Student: The target is the ribonuclease P protein component from an unclassified Spirochaetota.

Target sequence: MKRVYSLKGKKSYSKVFVKGRKKKGKGVVVFVLKDNTIEETDNQGNIKKIKVGISISKKIGKANKRNLLKRRVRSICHELLNDMNDGLSVIVKPYPESLYMSYSELKSDIEGLFRYTGVINEKS

Starting minibinder: DKKLRNRVAELGRELASLYNQLGLDGKEMVRTAASDMEEFGFDDTEKINVLEYTIEEAKKAIVRLRNQ

Tutor: All the structures and binding outcomes here are computational predictions, and none has been measured.

Student: The first design is D36R, in the binder's second helix. D36 has no steady contact with the target. What happens?

Tutor: Predicted affinity rises, and this becomes the parent for further swaps. R36 sits near target K22, a like charge, so its contacts don't explain the gain.

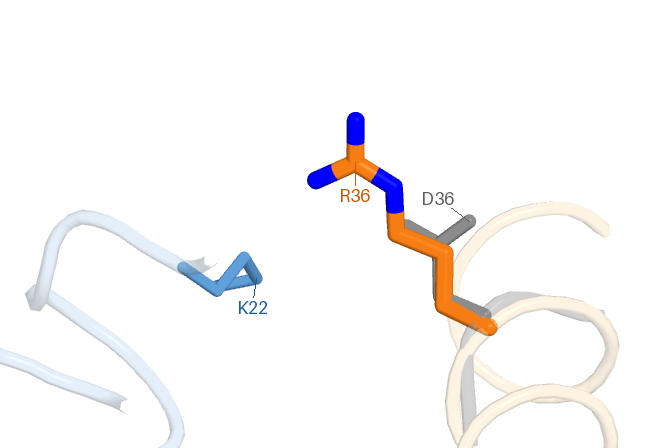
D36R beside target K22, with the old side chain gray, the new one orange and the target blue. Here and below, any dashes link polar atoms that lie close in one sampled model; a bond that most other predictions lack is treated as absent in the text.

Student: What about N49T/V50A/Y53K, in the third helix? N49 makes a backbone hydrogen bond to target S14, V50 touches target F17, and Y53 lies against target S14, K15 and V18.

Tutor: Predicted affinity falls sharply, so the parent stays. No reliable bound arrangement emerges. Losing nonpolar surface and adding lysine near target K15 may both hurt.

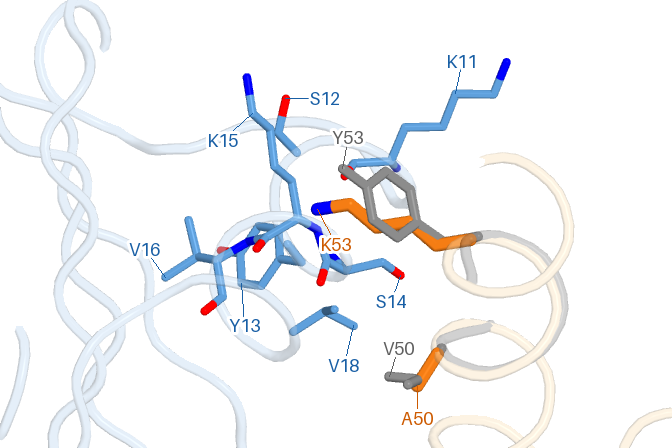
Y53K and V50A overlaid on the parent's pose, with target S14, K15 and V18.

Student: And E46Q? In that helix, E46 hydrogen-bonds to target S55, touches S57 and forms a salt bridge with K93.

Tutor: It is predicted to be neutral and isn't kept. Q46 retains the same partners, now hydrogen-bonding to target K93, which suggests the charge is dispensable.

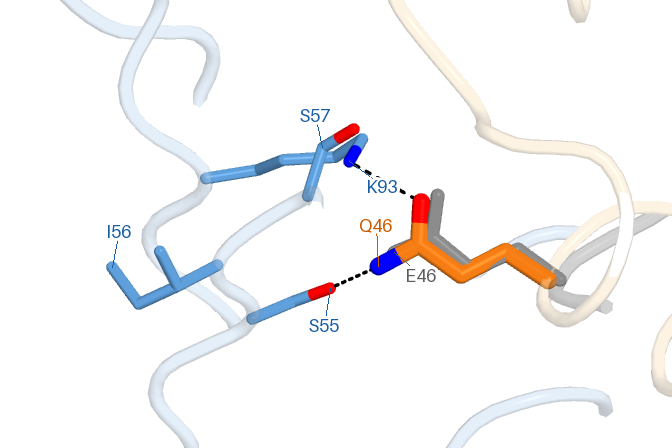
E46Q with target S55, S57 and K93.

Student: Suppose it comes as T32S/E46Q/V63A? Binder T32 and V63, in the second and third helices, have no steady target partners.

Tutor: Again neutral in the prediction, leaving the parent in place. Q46 behaves as before, and S32 and A63 engage nothing. Binder G41 gains a backbone hydrogen bond to target K93, and binder R36 no longer neighbors target K22, without evident benefit.

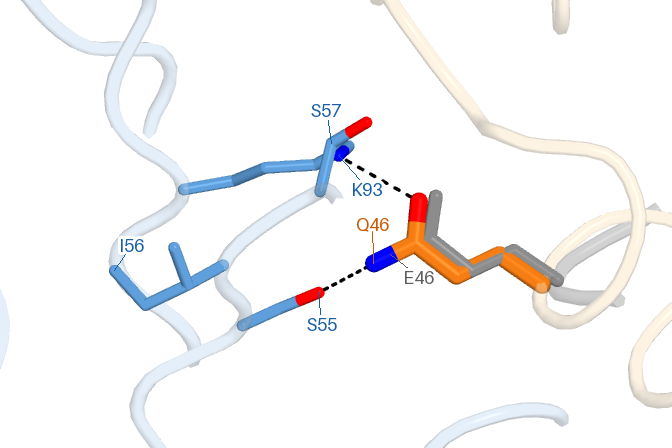
E46Q in the triple swap, with target S55, S57 and K93.

Student: How does F42W/V50Y/Y53S fare? Alongside those two helix contacts, it changes loop residue F42, which touches target F17, F31 and K93 and makes a backbone hydrogen bond to K59.

Tutor: It is predicted to be strongly deleterious and is dropped. The binder can't be placed with confidence. Larger rings may crowd target F17, while serine gives up Y53's broad surface.

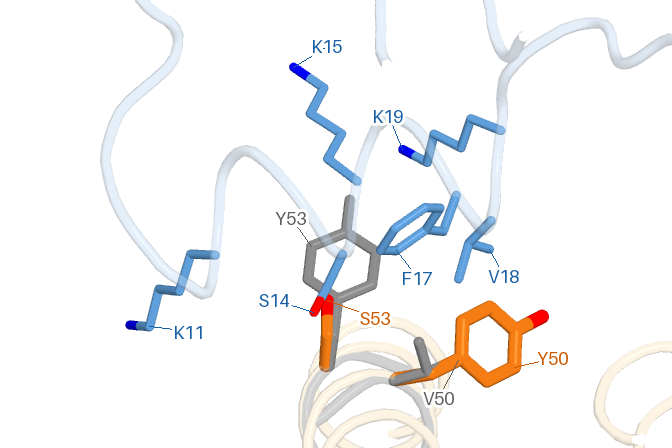
Y53S and V50Y overlaid on the parent's pose, with target S14, K15, F17 and V18.

Student: What of F40L/F42M/D43N, all in that loop? F40 rests against target K22, K24, V29 and F31. D43 hydrogen-bonds to target K58's backbone and touches K59.

Tutor: Predicted affinity is far lower, so the parent stands. There is no dependable pose. Removing two rings and a negative charge plausibly weakens the fit to this lysine-rimmed nonpolar patch, though no single swap can be blamed.

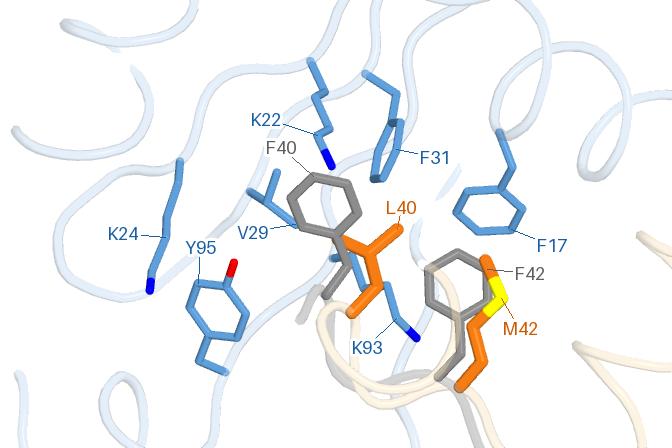
F40L and F42M with target F17, K22, V29, F31 and K93.

Student: And K47I? K47, in the third helix, makes no lasting target contact.

Tutor: Predicted affinity is about unchanged, and the swap is left behind. Isoleucine finds no partner either, which probably explains it.

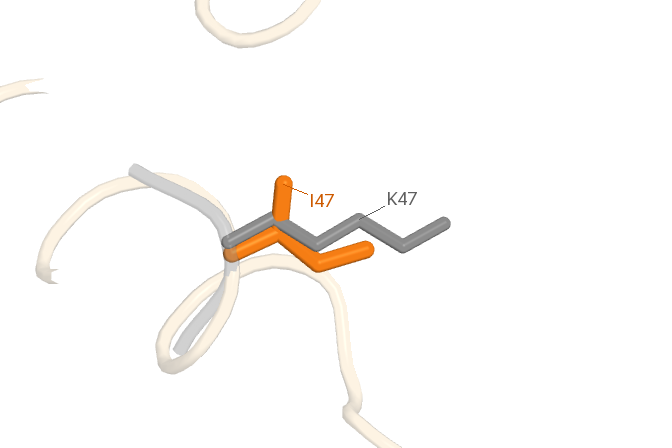
K47I, with no target residue near enough to draw.

Student: E39, in the second helix, forms a salt bridge with target K24. What does E39S do?

Tutor: It is predicted to be neutral, so the parent keeps E39. Serine hydrogen-bonds to target K24 through backbone and side chain, perhaps compensating for the bridge.

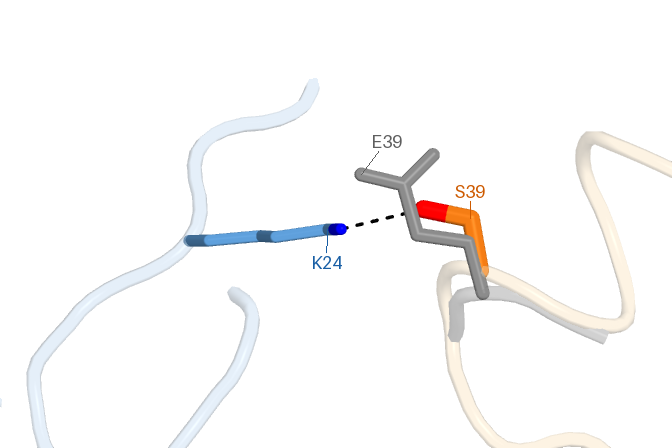
E39S with target K24.

Student: What about K3Y/L24E/E39S? Binder K3 and L24, in the first and second helices, lack steady target contacts.

Tutor: Predicted affinity is much higher, and this becomes the parent. None of the new residues steadily touches the target. Elsewhere, binder M29 and A33 now meet target V18, and R36 hydrogen-bonds to target F17's backbone, while F42 loses target F31. The second helix may settle differently, but the swapped residues' contacts don't explain why.

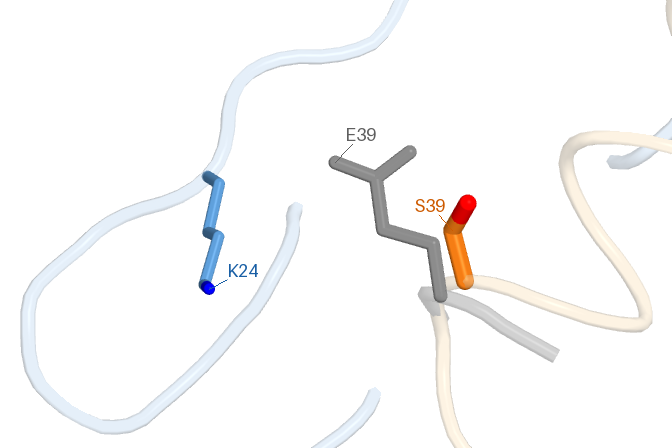
E39S in the triple swap, with target K24.

Student: On this parent, how is E46D/V50N/Y53E? E46 meets target S55, S57 and K93, while V50 and Y53 cover target S14, K15, F17 and V18.

Tutor: It is predicted to be strongly deleterious and is discarded. No convincing complex emerges. Aspartate may be too short, and the other replacements probably suit target F17 and V18 poorly.

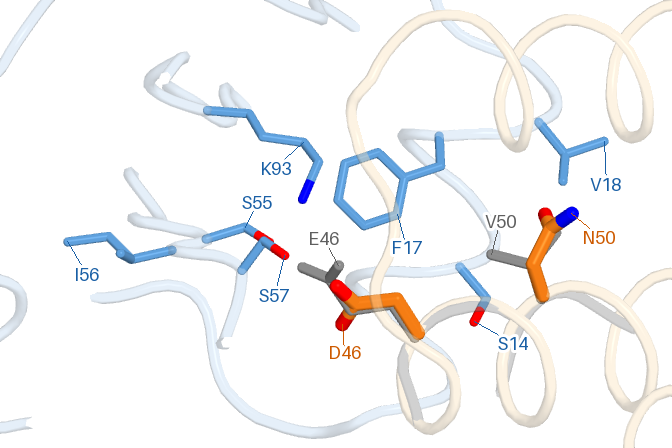
E46D and V50N overlaid on the parent's pose, with target F17, S55, S57 and K93.

Student: And T32V? T32 just grazes target V18.

Tutor: Predicted affinity holds about level, and the parent is retained. Valine also only brushes that residue, apparently too lightly for its nonpolar surface to help.

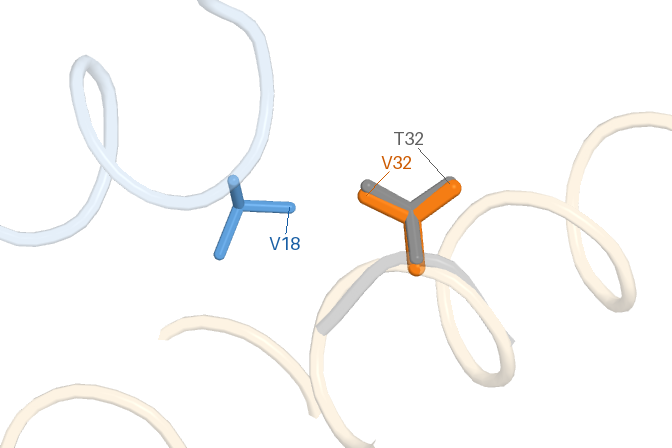
T32V with target V18.

Student: What if S39E restores the glutamate? S39 currently has no steady target partner.

Tutor: That is predicted to be neutral, so S39 stays. E39 doesn't recover its salt bridge, though binder D43 gains packing against target K58. This suggests the earlier gain owes more to K3Y, L24E or both.

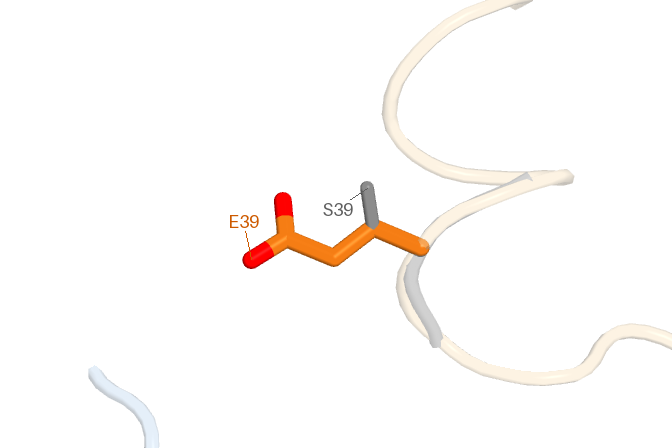
S39E, with no target residue close enough to show.

Student: A33, in the second helix, sits against target V18. How does A33K do?

Tutor: Predicted affinity falls steeply, and alanine stays. K33 still touches target V18, so the contacts alone don't explain it. A long, charged side chain may fit badly where the helix approaches a nonpolar residue.

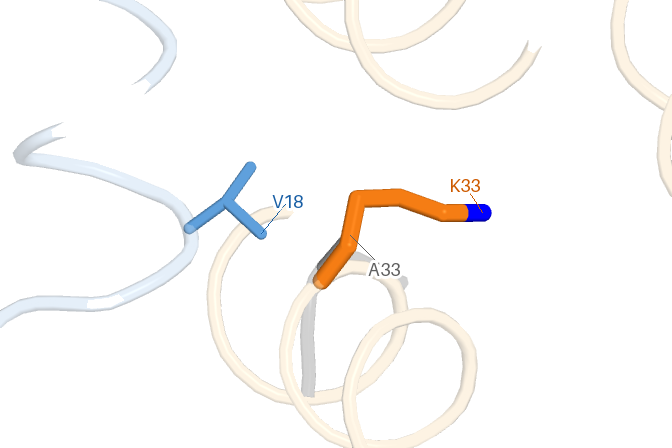
A33K with target V18.

Student: And R36I/N49M/Y53D? R36 hydrogen-bonds to the backbones of target F17 and G20 and touches K22. N49 meets target K10 and S14, and Y53 covers target S14, K15 and V18.

Tutor: Predicted affinity is lower, so none is kept. I36 touches target F17 and K22 without those hydrogen bonds, and M49 touches target K10 and Y13. D53 hydrogen-bonds to target S14 and, like binder E57, pairs with target K15. Target V18 gains binder T32 but loses positions 29 and 53, and target F17 loses V50. The new salt bridges seemingly can't repay the losses.

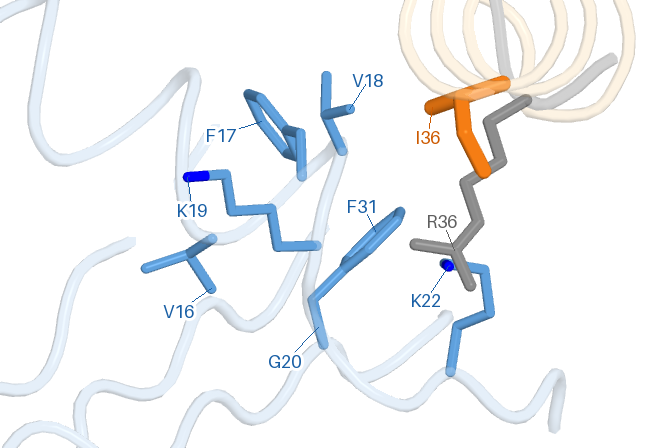
R36I with target F17, G20 and K22.

Student: What about F40Y/N49K/Y53F? Besides those same helix positions, it changes F40, which touches target K22, K24, V29, F31 and Y95.

Tutor: It is predicted to be deleterious, and the parent stands. Y40 hydrogen-bonds to target K22 but loses K24 and Y95. K49 and F53 keep the old contacts, with F53 adding target K19. Poorer packing at 40 or positive charge near target K10 could be responsible.

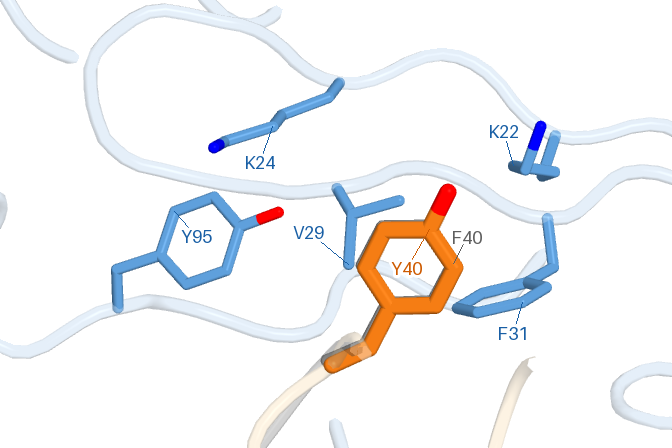
F40Y with target K22, K24, V29, F31 and Y95.

Student: And D43N/N49A/E56K? D43 holds target K58 and K59, N49 meets target K10 and S14, and E56, in the third helix, forms a salt bridge with target K11.

Tutor: Predicted affinity is far lower, and the design is set aside. A49 keeps its contacts, but N43 only skims target S57, K58 and K59, and K56 faces the like charge of target K11. Binder F42 loses its hydrogen bond to target K59, and E46 its contact with target S57. Removing two acids probably matches this lysine-rich surface poorly.

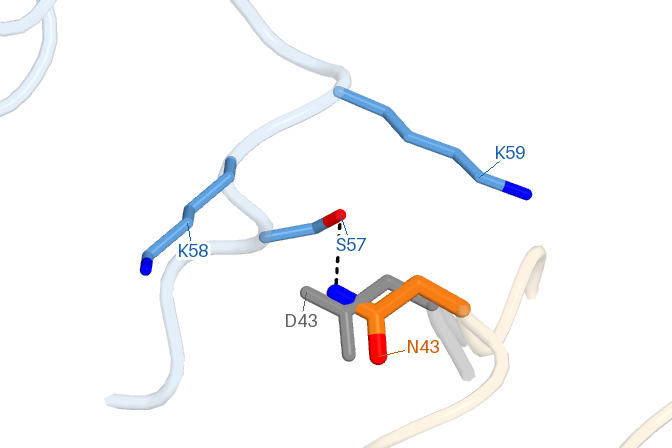
D43N with target S57, K58 and K59.

Student: Which design comes out best overall?

Tutor: The one carrying K3Y/L24E/D36R/E39S, with a confidently modelled interface and much higher predicted affinity than the start: DKYLRNRVAELGRELASLYNQLGEDGKEMVRTAASRMESFGFDDTEKINVLEYTIEEAKKAIVRLRNQ

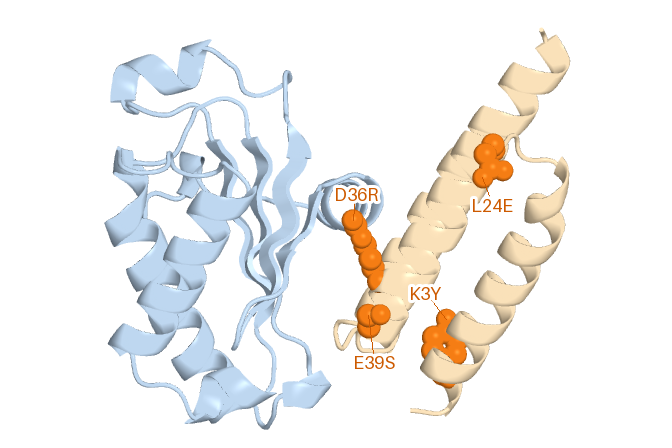
The whole final complex, with the target pale blue, the binder pale orange and side chains that differ from the start as orange spheres.

Student: What does this target want from a binder?

Tutor: The predictions favor a nonpolar center. Binder F40 covers target V29 and F31, F42 and V50 meet target F17, and M29, a small A33 and aromatic Y53 surround target V18. Around them, they favor R36 reaching the target's backbone, glutamate or glutamine at 46 for target S55 and K93, and acids such as D43 and E56 beside target lysines. Binder positions 32, 39 and 47 tolerate the swaps tried, and changes away from the interface can matter.

They disfavor lysine at 33, and combinations that strip the loop's rings, replace Y53 with a nonaromatic polar residue, or remove acids facing lysines. Apart from A33K, those warnings rest on grouped swaps, so each position's share remains uncertain.